The starting design is an antibody Fv that lies across a helical surface of a Pseudomonas peptidase, of which the sequence shown may be a single domain. Every structure and binding outcome here is computed, with none measured in an experiment.

Target: MALNKPNQELRRDLIAAAFDLEEAALEMFRVAKQRGDTELLEAMRTIEKLHEQADRLTAYADEVKAARITRAKAE

Starting design: VH: QVQLVQSGAEVKKPGASVKVSCKASGYTDDYSLMNWMRQAPGQGLEWMGWILIAAGLTKYADKFQGRVTFTLDTSISTAYMELSRLRSDDTAVYYCARFDFFIRYLDYWGQGTLVTVSS VL: DVVMTQSPLSLPVTLGQPASISCRSSQSAVNLGLLIRFHWYLQKPGQSPQLLIYKLSKRASGVPDRFSGSGSGTDFTLKISRVEAEDVGVYYCMQNTFEGLTFGQGTKLEIK

Folding the sequences together gives this model.
Amino acid sequence: MALNKPNQELRRDLIAAAFDLEEAALEMFRVAKQRGDTELLEAMRTIEKLHEQADRLTAYADEVKAARITRAKAE
Amino acid sequence: QVQLVQSGAEVKKPGASVKVSCKASGYTDDYSLMNWMRQAPGQGLEWMGWILIAAGLTKYADKFQGRVTFTLDTSISTAYMELSRLRSDDTAVYYCARFDFFIRYLDYWGQGTLVTVSS
Amino acid sequence: DVVMTQSPLSLPVTLGQPASISCRSSQSAVNLGLLIRFHWYLQKPGQSPQLLIYKLSKRASGVPDRFSGSGSGTDFTLKISRVEAEDVGVYYCMQNTFEGLTFGQGTKLEIK
């Protein structure tokens, strides 16, 4: 079933937010790698928390695609 | 396409050490964790730890801490696992497998290396 | 400290019949982002393990659609709608965290 415009936008927004979190995680990794092993290990732990949130947003986007999460039409 | 090729089977005596190699072709990036697992005869998979290819940063499973060492030779795209003070219950097939830190599952596996520890 | 418990450990199945393998995690997945840390691997006789299902329910490349994965909370299931001879092997669930990887004990699927 094709999504209506509010739900297409919701899905896109969730995917974009997940992408932004992954991009931030990559930058944290790159910066921490330049600073040394201790800083890289600490960053990797923080990045895991960002991964969890990006994964949640991606999963919600999948639920929107499957129509298990829906947004009412805009008024 | 990544391919992982491991060194050949080894027979060791108790108390010795073994060093297994895992050569990657088709290359891995900065985010790759090379994981090591083992599988005793008739048993399941047991995780031993990982090494981050880009930095040589390591994590060892508690059971193996103090006995296992992971190293890299980046010039030949090869990771190594060395296990010391071998016991007969270390007899197993040892596997390397790639885990991308951002995709977060094991996608490529080596063919396995049988290490037999016997007197 | 995550423990993965598989059931059954031995699964004899008649060719063409369905099969179901369960995996229970000692740590509950409190949200959808934690559920997709669960994966399934198949080790065929004499081979290395190979990825079967990743991120809870996604089939790896080349995996037939008779394989499906699902789960919620602590409970995860791999289903095979019709078992074929090529499906023989040991099935492992796996959960990943930054601190390490945890495998279930394995389920040996055999044709009876």

Numbering is sequential along each chain. H: and L: mark the binder's heavy and light chains, and unprefixed residues belong to the target.

H:Phe101 and H:Phe102 of CDR-H3 cover a largely hydrophobic patch formed by Ala25, Leu26, Phe29, Met44, Ile47 and His51. H:Tyr31, H:Leu52, H:Leu57 and L:Phe98 flank them, extending the contact to Leu40 and Leu41, while L:Leu32 reaches Ala59 and Tyr60. Salt bridges join H:Asp30 to Lys33, H:Arg104 to Glu22 and Asp55, and L:Arg37 to Glu48. Each mutant is built on and compared with the current lead, initially this design.

## Mutant 1

Combining H:p.Tyr31Ser and L:p.Phe38Val makes predicted binding essentially no different. In CDR-H1, serine keeps the tyrosine's contact with Phe29 but no longer reaches Leu26, and L:Asn31 loses Arg56. Neither residue at L:38 engages the target consistently. The starting design remains the current lead.

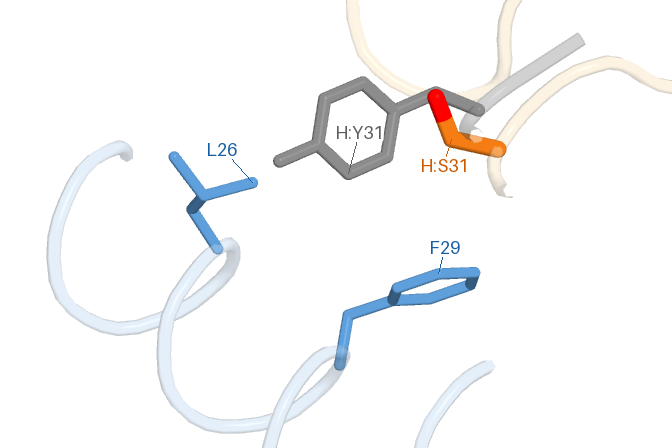
H:p.Tyr31Ser, with the old side chain in gray, the new one in orange, and target residues Leu26 and Phe29 in blue. Each close-up shows one of several predicted models, with close polar atoms joined by dashes; the discussion ignores those that don't recur across predictions.

## Mutant 2

Once H:p.Leu57Ile and L:p.Phe98Leu are made, the binder is predicted to bind more tightly. In CDR-H2, H:Ile57 keeps Asp37 and trades Leu41 for Leu40, while H:Leu52 gains Met44. In CDR-L3, L:Leu98 gives up Leu41, retains Met44, Arg45 and Glu48, and adds a backbone hydrogen bond to Glu48. The smaller side chain may let the loop settle closer, although the substitutions' effects cannot be separated. Both are carried forward.

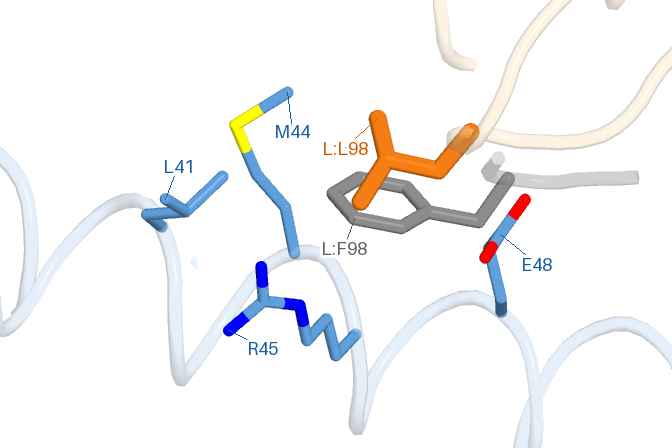
L:p.Phe98Leu with Leu41, Met44, Arg45 and Glu48.

## Mutant 3

Together, H:p.Tyr31Arg, H:p.Leu33Phe and L:p.Gly100Gln seem to hurt predicted binding. H:Arg31 keeps Phe29 but lacks the tyrosine's Leu26 contact and hydrogen bond to Arg30. H:Phe33 rests against Met44, which leucine only grazes, and L:100 stays off the target. L:Arg37 gains salt bridges to Glu48 and Glu52, while L:Asn31 loses its hydrogen bond to Glu52. These mixed changes identify no single cause, and the mutant is discarded.

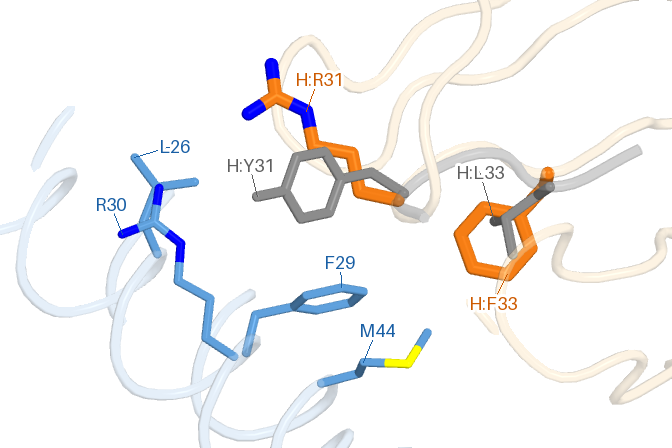
H:p.Tyr31Arg and H:p.Leu33Phe with Leu26, Phe29, Arg30 and Met44.

## Mutant 4

Once H:p.Leu33Ile, H:p.Phe102Tyr and L:p.Leu98Lys are introduced, the Fv is predicted to become a far weaker binder. It cannot be placed reliably, so its new contacts are unknown. In the current lead, H:Phe102 lies on the hydrophobic patch and L:Leu98 beside Met44 and Arg45. Burying a hydroxyl or a positive charge at these sites could be costly. Nothing is retained.

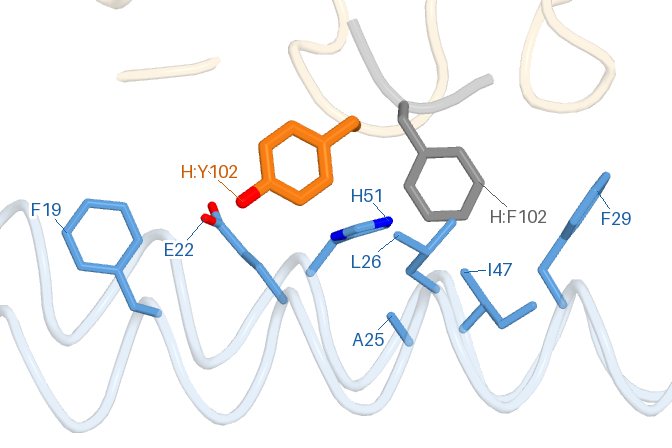
H:p.Phe102Tyr with Ala25, Leu26, Phe29, Ile47 and His51.

## Mutant 5

With H:p.Tyr31Asp, H:p.Ala55Tyr and L:p.Leu32Val in place, predicted binding is much weaker than for the current lead, which stands. No dependable pose emerges. Aspartate may suit Leu26 and Phe29 poorly, tyrosine may crowd Asp37 and Leu40 where alanine just brushes them, and valine may fall short of Ala59 and Tyr60.

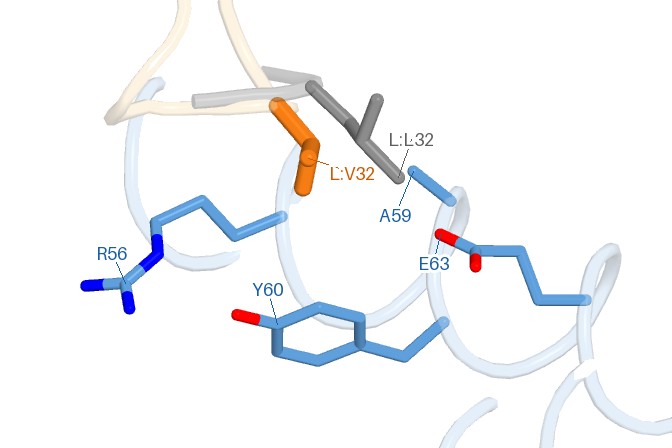
L:p.Leu32Val with Arg56, Ala59, Tyr60 and Glu63.

## Mutant 6

With H:p.Tyr31Asp and L:p.Gly33His in place, predicted binding falls sharply, and the pose is again uncertain. The recurrence of H:Asp31 suggests that a short, acidic side chain is unwelcome beside Leu26 and Phe29. However, histidine also adds bulk where L:Gly33 skims Glu52, Asp55 and Arg56. Both substitutions are dropped.

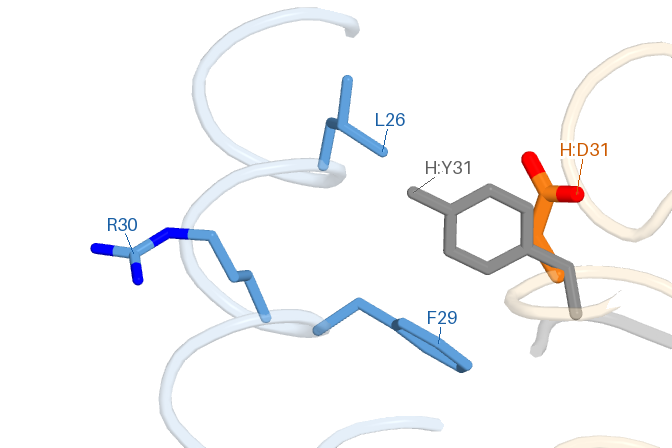
H:p.Tyr31Asp with Leu26, Phe29 and Arg30.

## Mutant 7

Combining H:p.Tyr31Arg, H:p.Ala55Ser and L:p.Leu32Pro makes predicted binding stronger. H:Arg31 again keeps only Phe29, H:Ser55 remains marginal at Asp37 and Leu40, and L:Pro32 preserves leucine's contacts with Ala59 and Tyr60. Some packing disappears elsewhere, including that of H:Phe101 against Phe29, so the contacts do not explain the gain. Proline may stiffen CDR-L1 in a suitable shape. This mutant becomes the current lead.

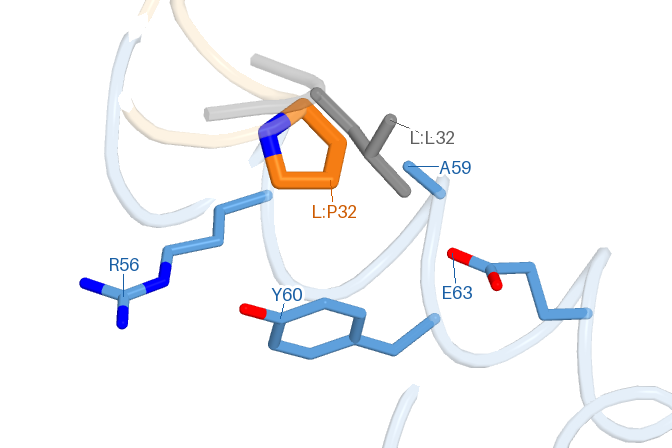
L:p.Leu32Pro with Arg56, Ala59, Tyr60 and Glu63.

## Mutant 8

Once H:p.Ser32Thr, L:p.Gly100Gln and L:p.Leu101Ile are made, the binder is expected to bind much as before. None of these positions has lasting contact with the target in either design, consistent with their tolerance of these changes. H:Phe101 regains Phe29, but the current lead is unchanged.

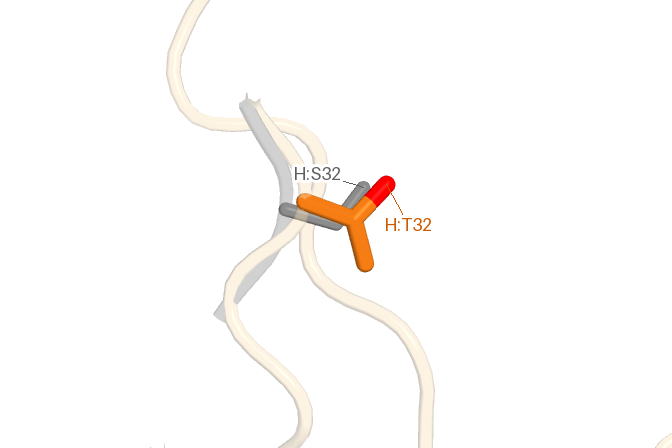
H:p.Ser32Thr, with no target residue near enough to draw.

## Mutant 9

Together, H:p.Phe101Tyr, L:p.Leu34Gly and L:p.Leu101Arg seem to hurt predicted binding severely. H:Tyr101 keeps Met44 and Ile47, adding Phe29 and a hydrogen bond to the Met44 backbone. However, L:Gly34 loses leucine's contact with Glu52, L:Asn31 loses its hydrogen bond there, and L:Leu98 leaves Met44 and Arg45 while regaining Glu48. L:101 remains outside the interface. The light-chain losses may outweigh the gains, and the mutant is set aside.

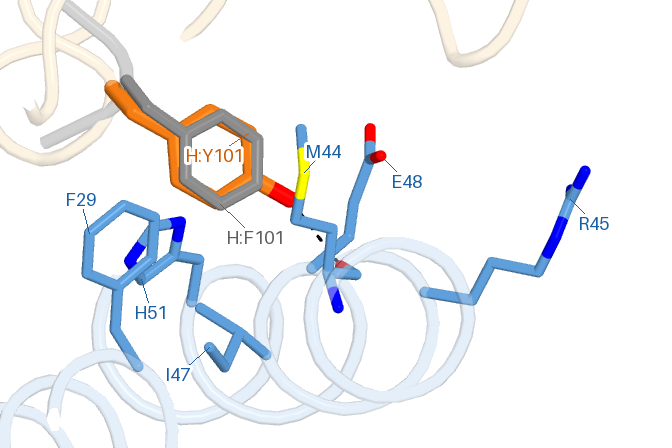
H:p.Phe101Tyr with Phe29, Met44, Ile47 and neighboring target residues.

## Mutant 10

Once H:p.Leu33Phe and L:p.Ile36Ala are introduced, the Fv is predicted to become a tighter binder. The ring of H:Phe33 turns a glancing contact with Met44 into packing, as suits an aromatic group beside methionine. L:Ala36 still meets Asp55, and its smaller size may let CDR-L1 approach, since L:Pro32 gains Arg56 and L:Arg37 gains packing against Glu48. H:Phe101 recovers Phe29, while H:Ile57 loses Leu40. Both substitutions enter the current lead.

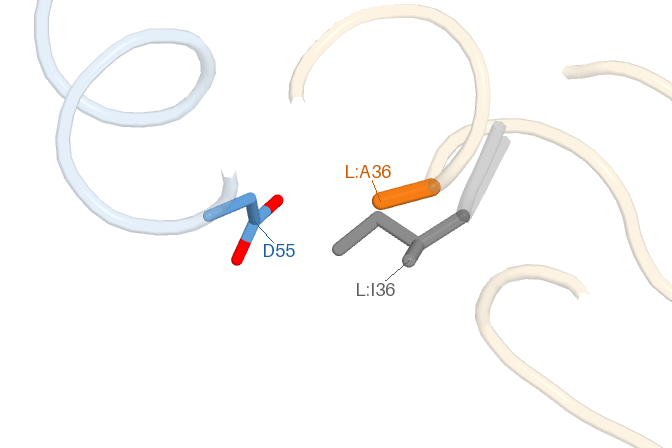
L:p.Ile36Ala with Asp55.

## Mutant 11

With H:p.Arg31Leu and L:p.Leu98Val in place, predicted binding is about the same as for the current lead. H:Leu31 reaches Leu26 as well as Phe29, and L:Val98 reproduces leucine's contacts, including the backbone hydrogen bond to Glu48. Gains such as H:Trp50 against Leu41 may offset the withdrawal of H:Leu52 from Leu40 and Met44. Neither substitution is kept.

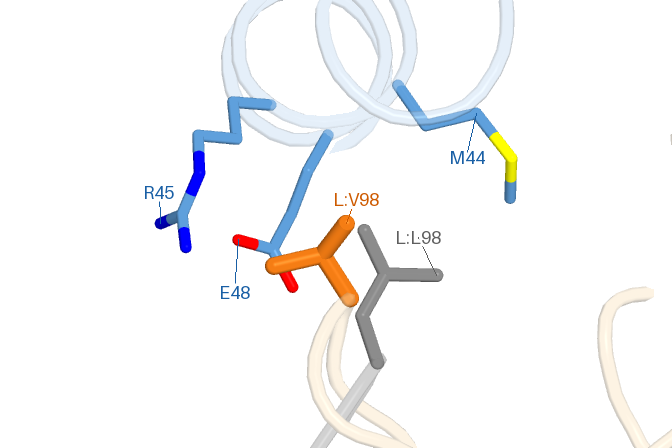
L:p.Leu98Val with Met44, Arg45 and Glu48.

## Mutant 12

With H:p.Ile57Thr and H:p.Phe101Ile in place, predicted binding falls. H:Thr57 only grazes Asp37 and Leu41, where isoleucine sits firmly. H:Ile101 loses Phe29 and merely skims Met44, Ile47, Glu48 and His51. Both smaller side chains probably leave hydrophobic surface less well covered, and the current lead stands.

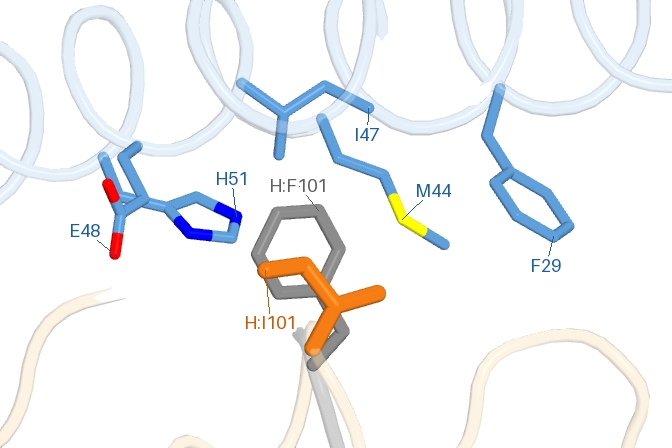
H:p.Phe101Ile with Phe29, Met44, Ile47, Glu48 and His51.

## Mutant 13

Combining H:p.Ser55Glu, H:p.Phe101Tyr and L:p.Leu34Tyr makes predicted binding far weaker. H:Glu55 gains a salt bridge to Lys33, H:Tyr101 adds His51 to phenylalanine's contacts, and L:Tyr34 keeps Glu52. H:Leu52 loses Leu40 and Met44, but also does so in mutant 11, so the contacts explain little. H:Tyr101 is shared with mutant 9, suggesting a cost for burying its hydroxyl. The mutant is discarded.

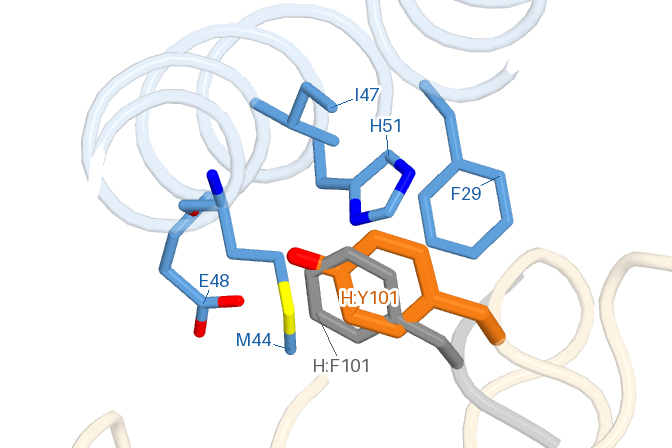
H:p.Phe101Tyr with Phe29, Met44, Ile47, Glu48 and His51.

## Mutant 14

Once H:p.Asp30Glu and L:p.Thr97Ile are made, the binder is predicted to bind about as before. H:Glu30 preserves the packing and salt bridge with Lys33, suggesting that either acidic side chain serves. L:Ile97, like threonine, hardly reaches Glu48. The current lead is retained.

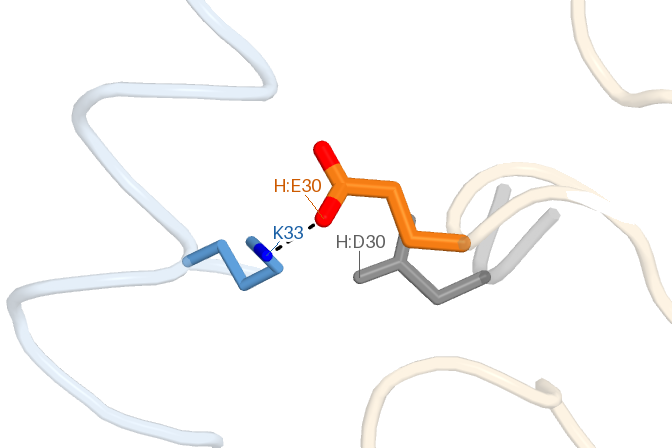
H:p.Asp30Glu with Lys33.

## Mutant 15

Together, H:p.Thr28Leu, H:p.Phe33Leu and H:p.Ala54Val seem to do little to predicted binding. H:28 stays clear of the target, H:Leu33 loosens the Met44 contact, and H:Val54 replaces alanine's packing against Lys33 with light contact at Phe29, Lys33 and Leu40. The tolerated reversion hints that H:Phe33 is dispensable, although a new hydrogen bond from H:Arg104 to His51 may compensate. Nothing is carried forward.

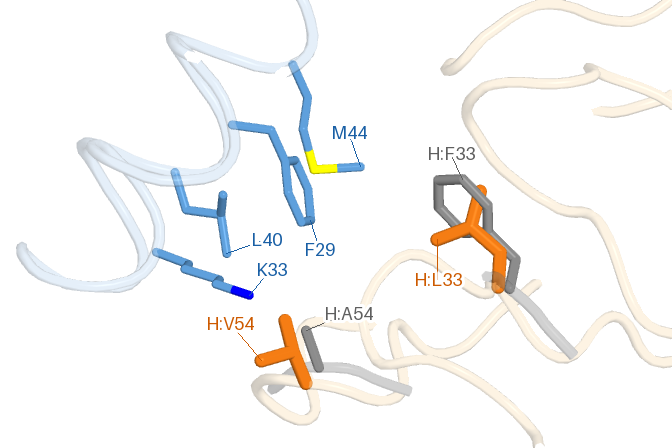
H:p.Ala54Val and H:p.Phe33Leu with Phe29, Lys33, Leu40 and Met44.

## Mutant 16

Once H:p.Leu52Asn and L:p.Arg37Tyr are introduced, the Fv is predicted to become a much weaker binder, and its placement is unreliable. Polar asparagine replaces a leucine lying against Leu40 and Met44, while tyrosine removes a positive charge that sits by Glu48 and pairs with Glu52. Either mismatch could be responsible, and both substitutions are dropped.

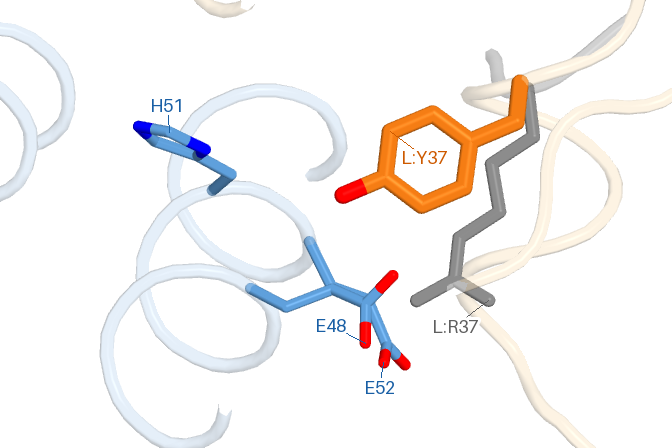
L:p.Arg37Tyr, overlaid on the earlier design's pose, with Glu48, His51 and Glu52.

## Mutant 17

With H:p.Asp30Trp, H:p.Phe102Arg and L:p.Pro32Met in place, predicted binding is far weaker than for the current lead. H:Arg102 abandons Ala25, Leu26, Phe29, Ile47 and His51, and only brushes Glu22. H:Trp30 gains Leu26, Phe29 and Arg30 but forfeits the Lys33 salt bridge, and L:Met32 retains Ala59 without Arg56 or Tyr60. Losing the central aromatic ring is a plausible major cause, though not isolated here. The current lead stands.

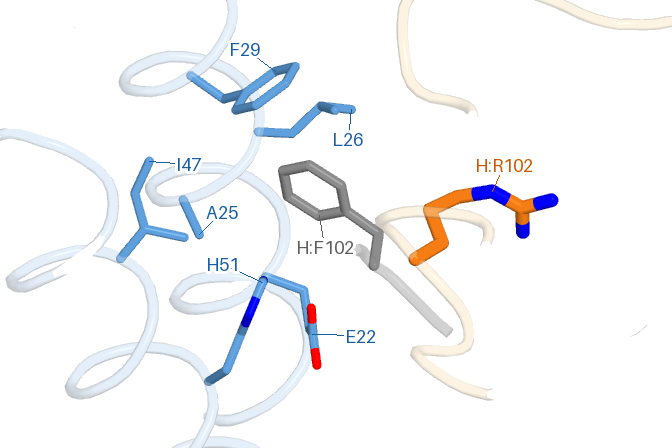
H:p.Phe102Arg with Glu22, Ala25, Leu26, Phe29, Ile47 and His51.

## Mutant 18

With H:p.Ile57Asp, L:p.Gly33Lys and L:p.Glu99Trp in place, predicted binding falls steeply, and the Fv sits differently on the target. H:Asp57 loses Asp37 and Leu41, possibly through repulsion by Asp37. L:Lys33 leans on Glu52, which glycine only skims, and L:Trp99 loses glutamate's faint contact with Arg45. The altered pose makes individual effects hard to assign, and the mutant is set aside.

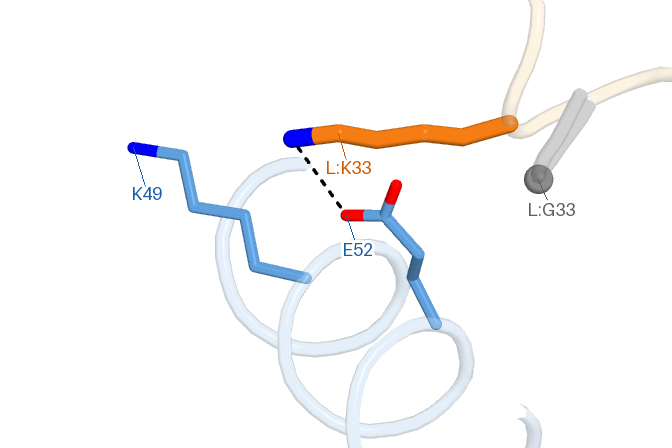
L:p.Gly33Lys with Lys49 and Glu52, the old binder overlaid on the new pose.

## Final design

Mutant 10 is the best overall, with a confidently modelled interface and far better predicted binding than the starting design. It carries H:p.Tyr31Arg, H:p.Leu33Phe, H:p.Ala55Ser, H:p.Leu57Ile, L:p.Leu32Pro, L:p.Ile36Ala and L:p.Phe98Leu.

Final design: VH: QVQLVQSGAEVKKPGASVKVSCKASGYTDDRSFMNWMRQAPGQGLEWMGWILIASGITKYADKFQGRVTFTLDTSISTAYMELSRLRSDDTAVYYCARFDFFIRYLDYWGQGTLVTVSS VL: DVVMTQSPLSLPVTLGQPASISCRSSQSAVNPGLLARFHWYLQKPGQSPQLLIYKLSKRASGVPDRFSGSGSGTDFTLKISRVEAEDVGVYYCMQNTLEGLTFGQGTKLEIK

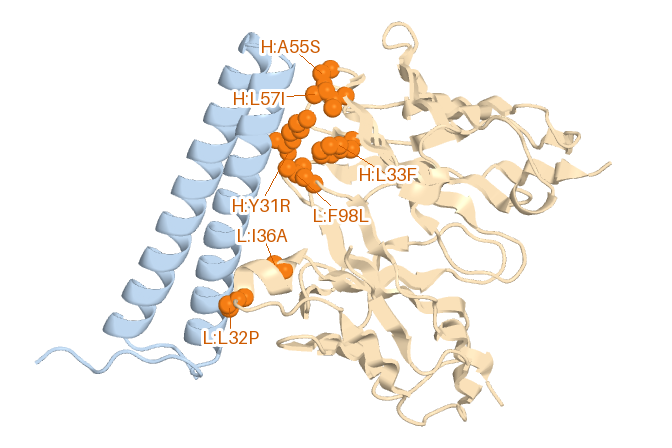
The final complex, with the target in pale blue, the binder in pale orange, and side chains that differ from the start as orange spheres.

## What the predictions favor

Because every mutant combines substitutions, preferences at single positions are inferences. The predictions favor phenylalanines at H:101 and H:102 over the hydrophobic patch around Phe29 and Ile47. Aliphatic residues cover the adjoining Leu40, Leu41 and Met44: leucine at H:52, isoleucine at H:57, and leucine or valine at L:98. In CDR-L1, proline at L:32 and alanine at L:36 accompany gains. H:31 accepts varied side chains, and H:33 appears to accept phenylalanine or leucine.

Around this core, the favored design complements the target's charges. An acidic residue at H:30 meets Lys33, H:Arg104 pairs with Glu22 and Asp55, and L:Arg37, L:Lys55 and L:Lys58 pair with Glu52, Asp55 and Asp62, respectively. Of these binder positions, only H:30 and L:37 are varied here.

The predictions disfavor tyrosine at H:101 or H:102, replacement of either ring by a non-aromatic side chain, polar or charged residues at H:52, H:57 or L:98, aspartate at H:31, and bulk at L:33. An added hydrogen bond or salt bridge does not by itself assure better predicted binding, and the best-placed designs keep close nonpolar packing at the center with matching charges at the rim.